User: Here are the two sequences.

Target, a bacterial DUF551 domain-containing protein: MTGERDTTMQTEWQPISTAPKDGTEFNAYRPDQGVFTCRHAHAEEFVAKDMNGDPVEEYPDFECWWHDRWGWLEGDETPTHWTPLPPAPEREGAG

Starting minibinder, 88 residues: GYPGDELEVKIKAEETKKGRKQYFVKIRHRSPRLPEDIYGVFIYLPDGPDSGSPYNLKRERAEEFLRENFPPSVADEVLRRIDEAVAQ

Modelled complex:
Amino acid sequence: MTGERDTTMQTEWQPISTAPKDGTEFNAYRPDQGVFTCRHAHAEEFVAKDMNGDPVEEYPDFECWWHDRWGWLEGDETPTHWTPLPPAPEREGAG
Amino acid sequence: GYPGDELEVKIKAEETKKGRKQYFVKIRHRSPRLPEDIYGVFIYLPDGPDSGSPYNLKRERAEEFLRENFPPSVADEVLRRIDEAVAQ
């Protein structure tokens, strides 16, 4: 058996520059934060909206990495690496 | 605070097109006494209209949020920093 199958059991950490920007959540890492759930986001997600869903205030949108609990990340808050979230477990009875 | 505690508060003031200031606030409280960091994020909009967004908080809601999620001394310090930002 080749070693390829063993290495595919673990996802390697990648530089944050290759992380998806389509809103897909992933594991991110920064030394002083550890590992956290992260995604690409737009500030527009935080604008105040009225009961019709229209913005009540306007300001420039910007793109950012979004920590699932801490919000936008910038400057020295930027994660250094990422890896995909693990896939959902397969149903046992299906096999 | 307690020895070894760390509090990180970042406040960004932005001006809306209507000339109102709003403040992006994010908080990280770290303590050796806690199993994990405590985080908070919201937009402080003291003079704005009521909002359907859970992130946009007037003063009373911001105080409530901070008191519910952070130790009292931390909530007080965050509010002090918000007051400083607003006064500028």
């Amino acid at each position: 058996m080749t070693g390829e199958r063993d290495t595919t059991m673990q996802t390697e950490w990648q530089p944050i520059s290759t992380a998806p920007k389509d809103g897909t959540e992933f594991n991110a890492y920064r030394p002083d934060q550890g590992v956290f759930t992260c995604r690409h986001a737009h500030a527009e997600e935080f604008v105040a909206k009225d009961m019709n869903g229209d913005p009540v205030e306007e300001y420039p949108d910007f793109e950012c990495w979004w920590h699932d609990r801490w919000g936008w990340l910038e400057g020295d808050e930027t994660p250094t690496h990422w890896t995909p979230l693990p896939p959902a477990p397969e149903r046992e009875g299906a096999g | 605070g307690y020895p070894g505690d760390e509090l990180e508060v970042k406040i960004k003031a932005e001006e809306t097109k209507k000339g109102r200031k709003q403040y992006f606030v994010k908080i990280r409280h770290r303590s050796p006494r806690l199993p994990e960091d405590i985080y908070g994020v919201f937009i402080y909009l003291p003079d704005g209209p009521d909002s359907g967004s859970p992130y946009n908080l007037k003063r009373e809601r911001a105080e409530e949020f901070l008191r519910e999620n952070f130790p009292p001394s931390v909530a007080d310090e965050v509010l002090r920093r918000i007051d400083e930002a607003v006064a500028q």

Where do they meet?

Reply: Three binder strands and nearby loops lie against a target surface that mixes aromatic residues (F46, Y59, F62, W66, W70, W72) with acidic ones (E57, E58, E74, E77). The target's loop from A48 to M51 borders the site. All structures and binding outcomes here are computed, and none has experimental support.

User: Take the best binder so far as the parent sequence. Up, down or flat: how does the K10F, R30D, I43T variant affect binding?

Reply: Sharply down, by prediction, with no reliable complex. In the parent, K10 forms a salt bridge with target E77, the binder's R30 hydrogen-bonds to the backbone of target D32, and I43 rests against target F46. Removing a charge, reversing another and making a nonpolar contact polar could each contribute.

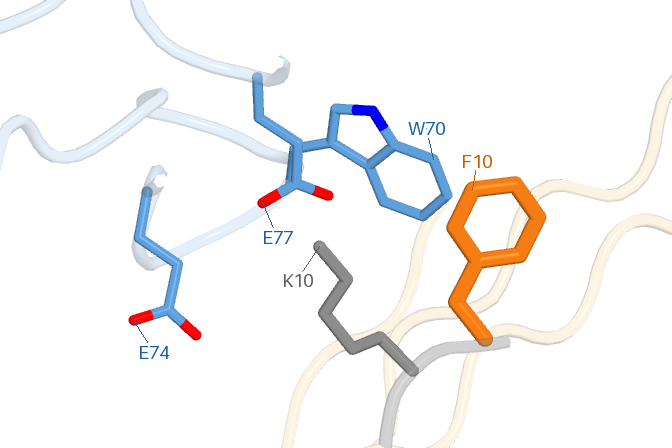
K10F near target W70, E74 and E77, with the old side chain gray, the new one orange and target residues blue. Throughout, dashed lines are the polar contacts of just the one model drawn; the text goes by what most predictions agree on, which may be fewer bonds.

User: Are R28K, Y39L and I43Y together deleterious to binding?

Reply: Yes, they are predicted to be deleterious. Binder Y39 lies against target H67, R69 and W70 and hydrogen-bonds to Q33, whereas leucine keeps only R69. Binder K28 stays on target W70 but lacks arginine's bond to Q33. The bulkier Y43 adds target W66 to F46, while binder V41 loses target W66, W70 and G71, suggesting that the strand sits less snugly.

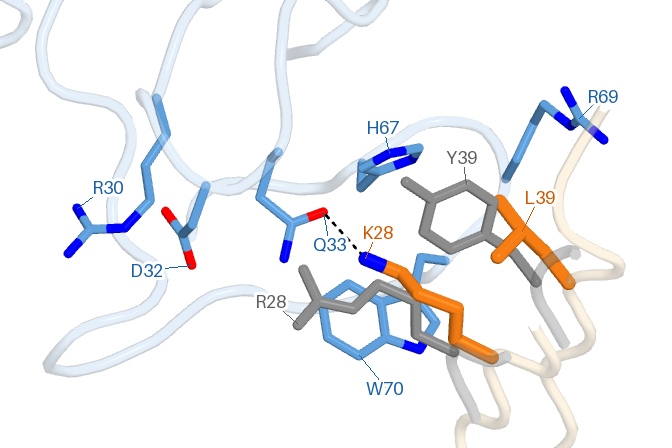
Y39L and R28K with target Q33, H67, R69 and W70.

User: What happens to affinity when R28K, G52V and F65Y are introduced?

Reply: Predicted affinity rises, and this becomes the parent sequence. Binder V52 keeps glycine's backbone hydrogen bond with target K49 and adds side-chain contact with D50 and M51, a plausible source of the gain. Binder K28 retains target Q33 and W70, despite lying near the positive target R30. Neither residue at binder position 65 contacts the target consistently. No edit can take sole credit.

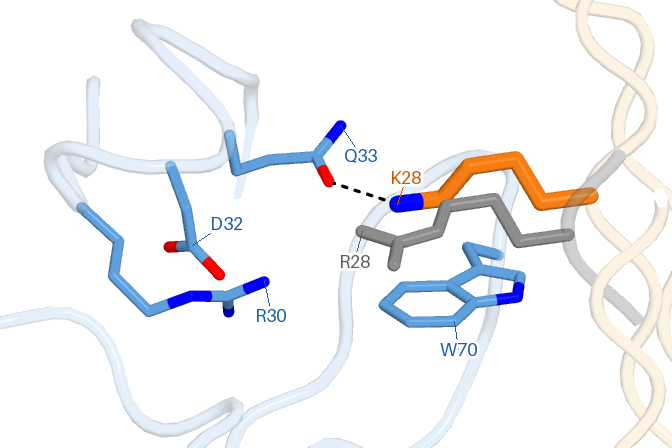
R28K with target R30, D32, Q33 and W70.

User: Do K26E, I27V and Y55L compromise recognition of the target?

Reply: Yes, severely: the prediction gives no dependable bound arrangement. Binder K26 lies along target W70 and W72, hydrogen-bonds to the W72 backbone and pairs with E77. Glutamate would put like charges together, making it a likely culprit. However, binder I27, which grazes target W70, and Y55, which touches target W66, also change.

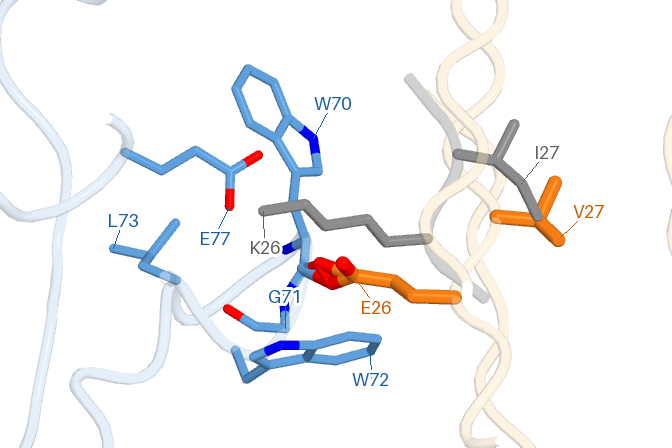
K26E and I27V with target W70, W72 and E77.

User: Comment on whether K28R, V52L and Y55F favour or disfavour binding.

Reply: They disfavour predicted binding. Binder R28 only brushes target W70, and both it and binder Y39 lack the parent's bonds to target Q33. Binder L52 still touches target D50 and M51 but loses the backbone bond with K49. Binder F55 adds target F46 to W66, which apparently does not compensate for the lost hydrogen bonds.

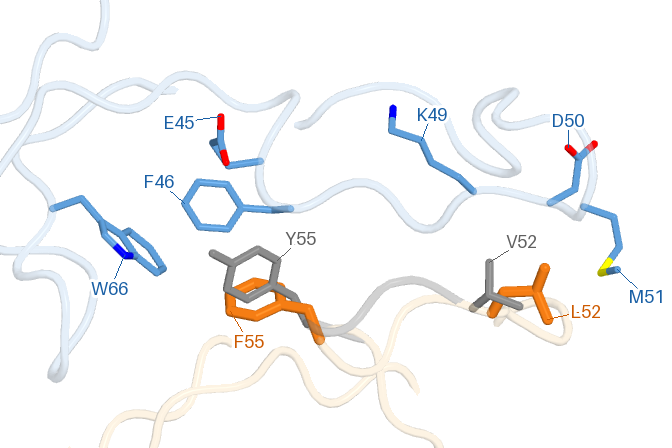
V52L and Y55F with target F46, K49, D50, M51 and W66.

User: Does the E8R, Y39T, S51G variant bind more tightly than the parent sequence?

Reply: No, far less tightly in the prediction. Binder R8 removes a negative charge near target E77 but nearly loses W70. The small T39 bonds to the backbone of target R69, giving up Q33, H67 and W70. Glycine drops binder S51's contact with target A48 and its bond to the K49 backbone, and binder V52's bond to that lysine goes too. The damage seems spread across the interface.

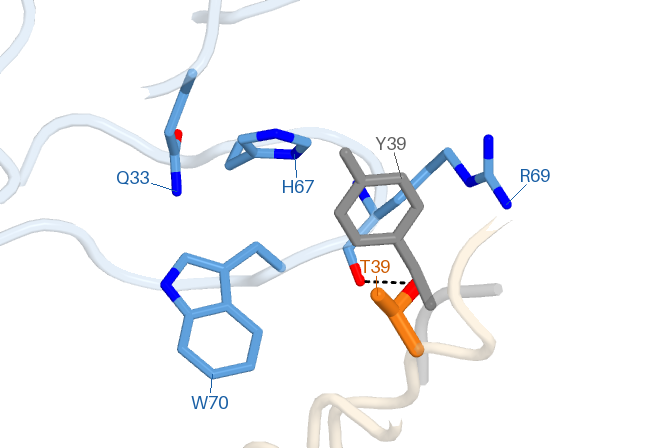
Y39T with target Q33, H67, R69 and W70.

User: Up, down or flat for K10E alone?

Reply: Predicted binding goes steeply down, and no credible complex emerges. Binder K10's salt bridge with target E77 would become an acid facing an acid. This single edit suggests that the position needs positive charge, which also fits the earlier variant containing K10F.

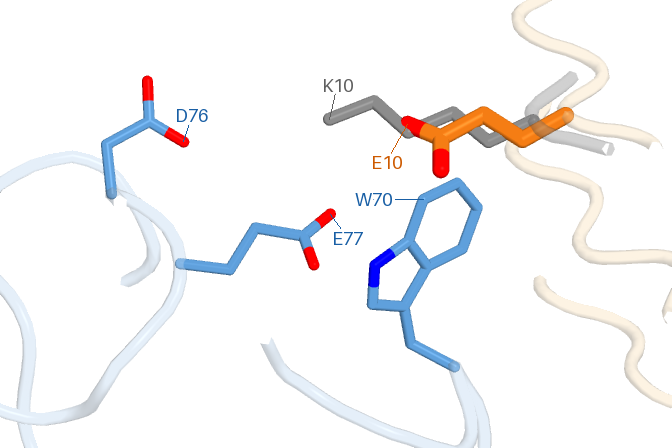
K10E with target W70, D76 and E77.

User: Is the combination T16N, F24L and K28M deleterious?

Reply: Yes, strongly deleterious as modelled. Binder N16 keeps threonine's hydrogen bond to target E57, though it now leans on E58. Binder L24 retains target W72 but trades F62 for Y59, and M28 keeps target W70 without bonding to Q33. Losing an aromatic ring and a hydrogen-bond donor may explain some of the drop, but the contact changes are modest for its size.

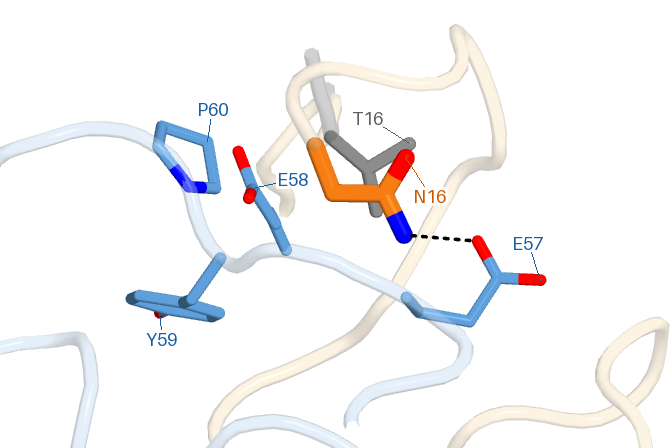
T16N with target E57, E58, Y59 and P60.

User: What happens to affinity with E8V?

Reply: Predicted affinity holds about steady, so the parent sequence stays. Valine touches target W70 as glutamate does, and removing the negative charge near target E77 brings no clear benefit. Binder position 8 seems not to depend on that charge.

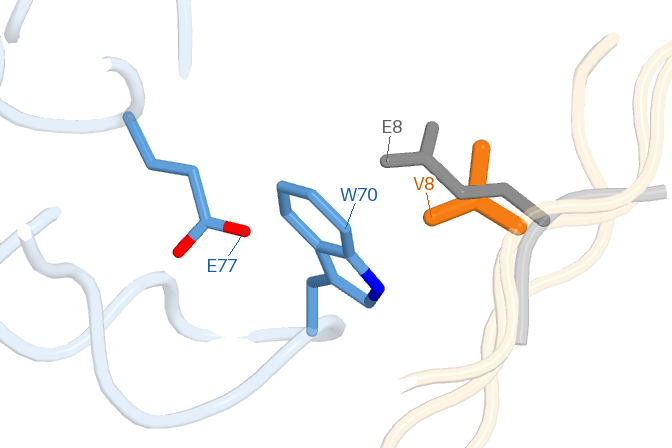
E8V with target W70 and E77.

User: Does Y39V compromise recognition?

Reply: Yes, modelled recognition is compromised. Valine keeps target W70 but loses tyrosine's contacts with H67 and R69 and its bond to Q33. Binder E8 also loses target W70, and binder K28 its bond to target Q33. Like leucine and threonine, valine appears too small to span this patch.

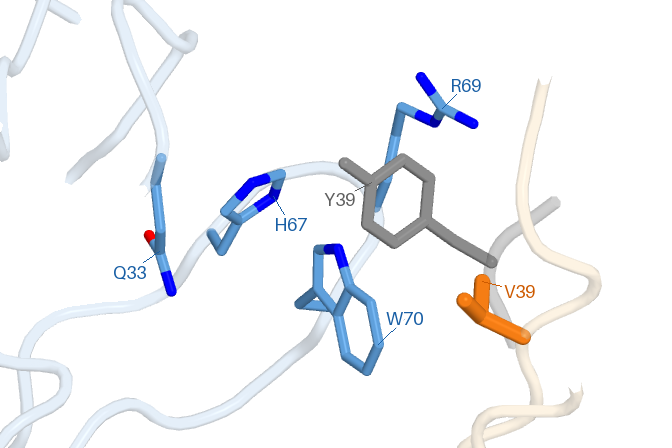
Y39V with target Q33, H67, R69 and W70.

User: Do F24L, V25M and K28L favour or disfavour binding?

Reply: They heavily disfavour predicted binding, leaving the binder's placement uncertain. In the parent, F24 sits against target F62 and W72, V25 skims target W72, and K28 touches target W70 and bonds to Q33. The ring at 24 and the charge at 28 again disappear together, so their effects cannot be separated.

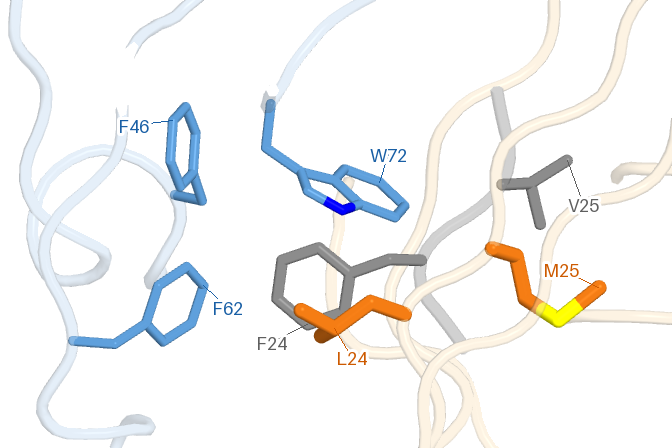
F24L and V25M with target F46, F62 and W72.

User: Does the K10Y, K17E, F24L variant bind more tightly than the parent sequence?

Reply: No, it is expected to bind much less tightly, with no trustworthy pose. Tyrosine cannot reproduce binder K10's salt bridge with target E77, and K17E would put an acid beside target E58. Binder position 24 also loses the ring that meets target F62 and W72. Less positive charge plausibly suits this acidic surface poorly.

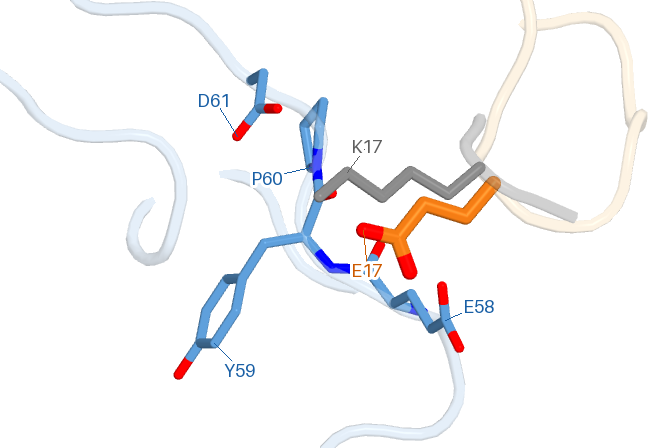
K17E with target E58, Y59, P60 and D61, the variant overlaid on the parent's pose.

User: Up, down or flat for T16K, K26H and I43A?

Reply: Far down in the prediction, which finds no convincing complex. Binder T16 normally hydrogen-bonds to target E57. Histidine is shorter than K26 and mostly uncharged, so it is unlikely both to cover target W70 and W72 and to pair with E77. Alanine offers target F46 much less surface than I43 does. Any of these could matter.

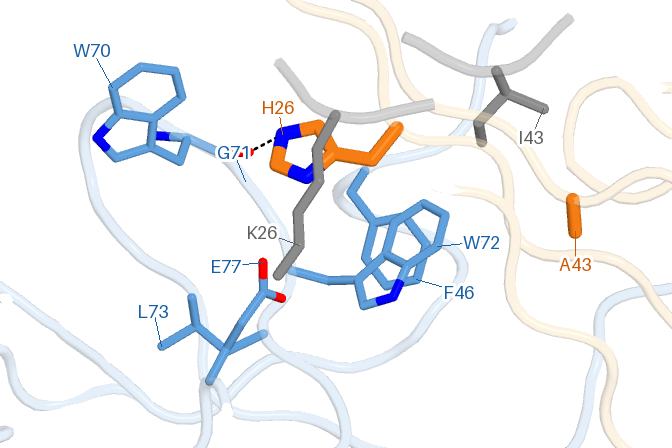
K26H and I43A with target F46, W70, W72 and E77.

User: Are E15R, Q22R and Y55M deleterious to binding?

Reply: No, they are predicted to be advantageous, and all three enter the parent sequence. Where binder Q22 has no lasting contact, R22 forms a salt bridge with target E57 and lies against Y59. The flexible M55 touches target F46 as well as W66, while R15 only just reaches target P60. The new charge pair is an attractive explanation, especially since F55 reaches the same two rings in a variant that fares worse, but no edit is isolated.

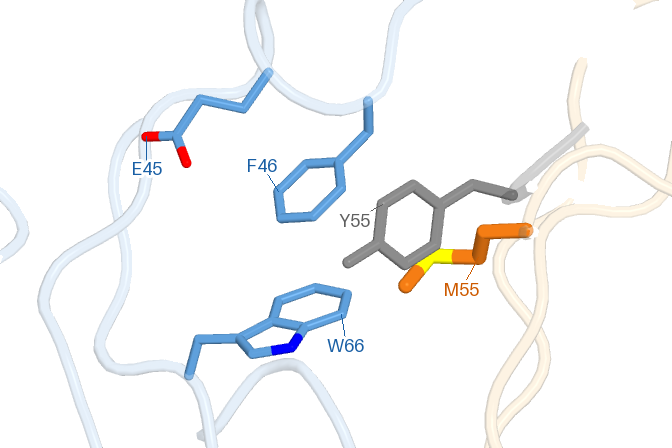
Y55M with target E45, F46 and W66.

User: What happens to affinity when Y39R is introduced?

Reply: Predicted affinity falls sharply, and the binder finds no well-defined position. Arginine has length, but lacks the tyrosine ring that meets target H67, R69 and W70, and it would bring positive charge close to target R69. Together with the smaller replacements, this suggests a need for a broad, uncharged side chain.

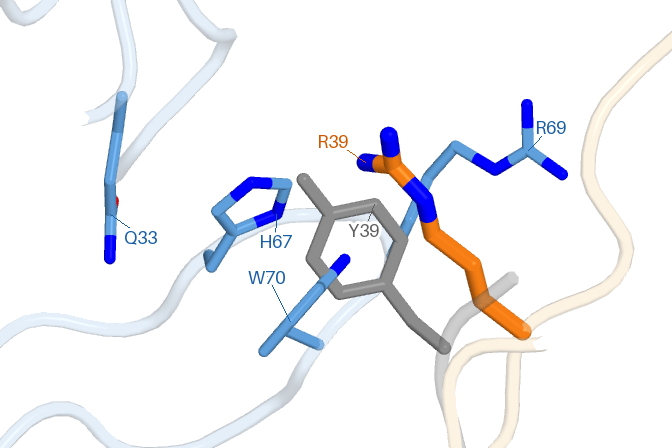
Y39R with target Q33, H67, R69 and W70.

User: Do F24Y, R30Q and E36R compromise recognition?

Reply: Yes, predicted recognition is badly compromised. Binder F24 now nestles among target F46, Y59, F62 and W72; tyrosine gains a hydrogen bond to Y59 but loses F46 and F62. Binder positions 30 and 36 lose faint contacts with target D32 and R69, respectively. Elsewhere, binder K12 leaves target W72 and pairs with E74, and binder K28 and Y39 lose their bonds to target Q33, suggesting a wider shift.

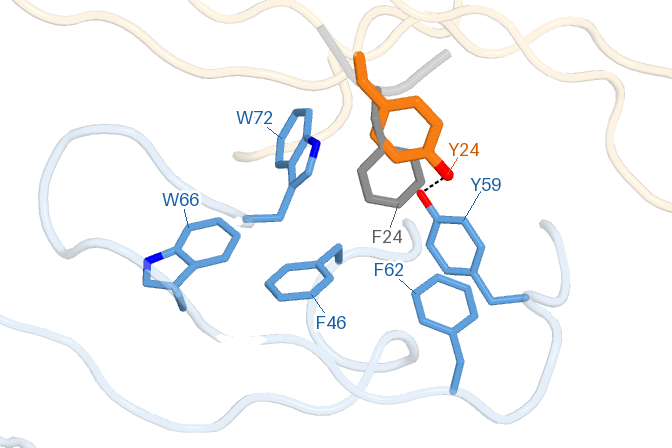
F24Y with target F46, Y59, F62, W66 and W72.

User: Comment on whether S51E favours or disfavours binding.

Reply: It strongly disfavours binding in the prediction. Serine touches target A48 and bonds to the K49 backbone, while glutamate makes no stable contact. Binder K10 and K12 gain salt bridges with target D76 and E74, but K12 loses target W72, and binder K28 and Y39 again lose their bonds to target Q33. Serine's small hydroxyl group may anchor this loop in a way that neither glutamate nor glycine can.

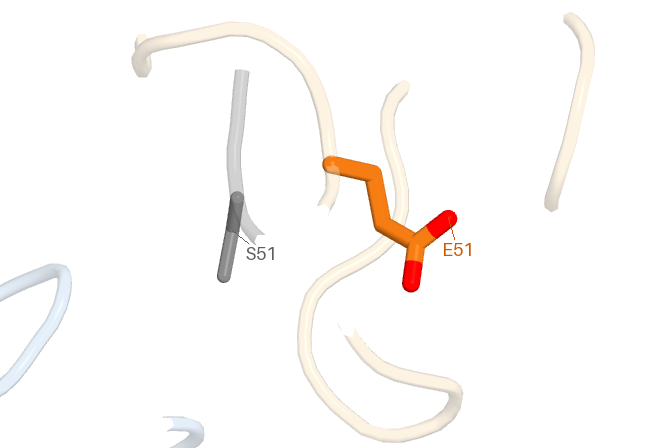
S51E, with the parent binder overlaid on the variant's pose.

User: Does F24Y alone bind more tightly than the parent sequence?

Reply: No, it is predicted to bind less tightly. Tyrosine keeps target F62 and W72 but loses F46 and Y59, although binder V41 gains target W72. The added hydroxyl probably fits this aromatic cluster poorly. The drop is smaller than with R30Q and E36R included, so those edits seem to add a cost.

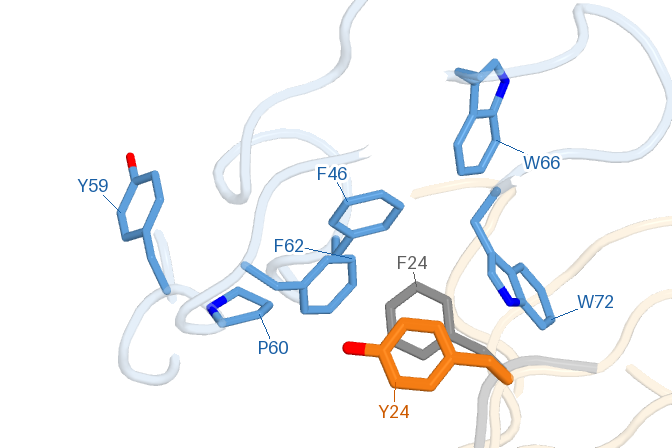
F24Y with target F46, Y59, P60, F62, W66 and W72.

User: Up, down or flat for E14L?

Reply: Up, by prediction, and the edit is kept. Both side chains touch target F62, but leucine offers that ring a nonpolar partner and removes a negative charge near an acidic surface, either of which could help. Binder K12 also gains a salt bridge with target E74, and binder K17 gains contact with target Y59.

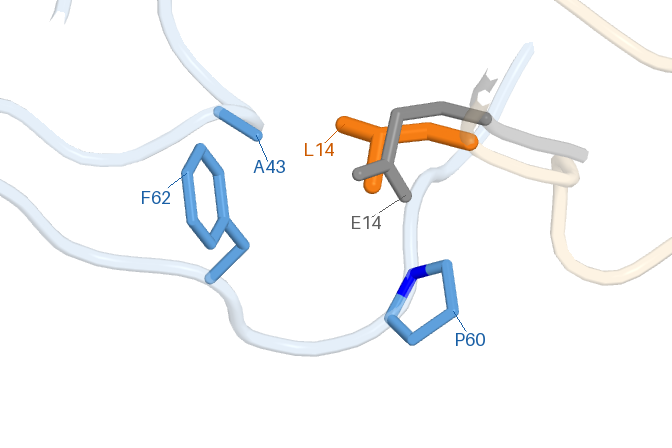
E14L with target A43, P60 and F62.

User: Which design is best overall?

Reply: The E14L variant, which also carries E15R, Q22R, R28K, G52V, Y55M and F65Y. It is predicted to bind far better than the starting binder, with a confidently modelled interface.

Its sequence: GYPGDELEVKIKALRTKKGRKRYFVKIKHRSPRLPEDIYGVFIYLPDGPDSVSPMNLKRERAEEYLRENFPPSVADEVLRRIDEAVAQ

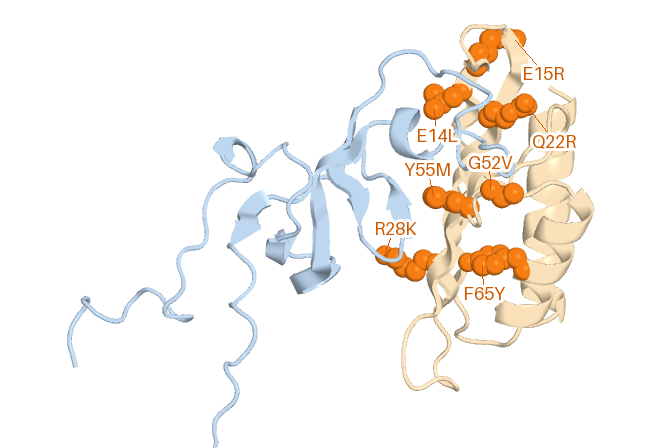
The whole final complex, with the target pale blue, the binder pale orange and side chains that differ from the start as orange spheres.

User: What does this target want from a binder?

Reply: The predictions favour nonpolar side chains against its aromatic residues and positive charges beside its acids. Single edits support binder F24 in the aromatic cluster, Y39 across target H67, R69 and W70, L14 against target F62, K10 opposite target E77, and S51 at the target K49 backbone.

The evidence is less direct for binder K26 along target W70, W72 and E77, K28 on target W70, R22 paired with target E57, V52 against target D50 and M51, and I43 and M55 on target F46, since these change only in combinations. Binder K12 and V41, never edited, also contact the target's tryptophans.

The predictions argue against acids at binder positions 10 and 51, an added hydroxyl at 24, and smaller or positively charged replacements at 39. Variants that remove the lysine at 26 or the ring at 24 also fare poorly, always alongside other edits.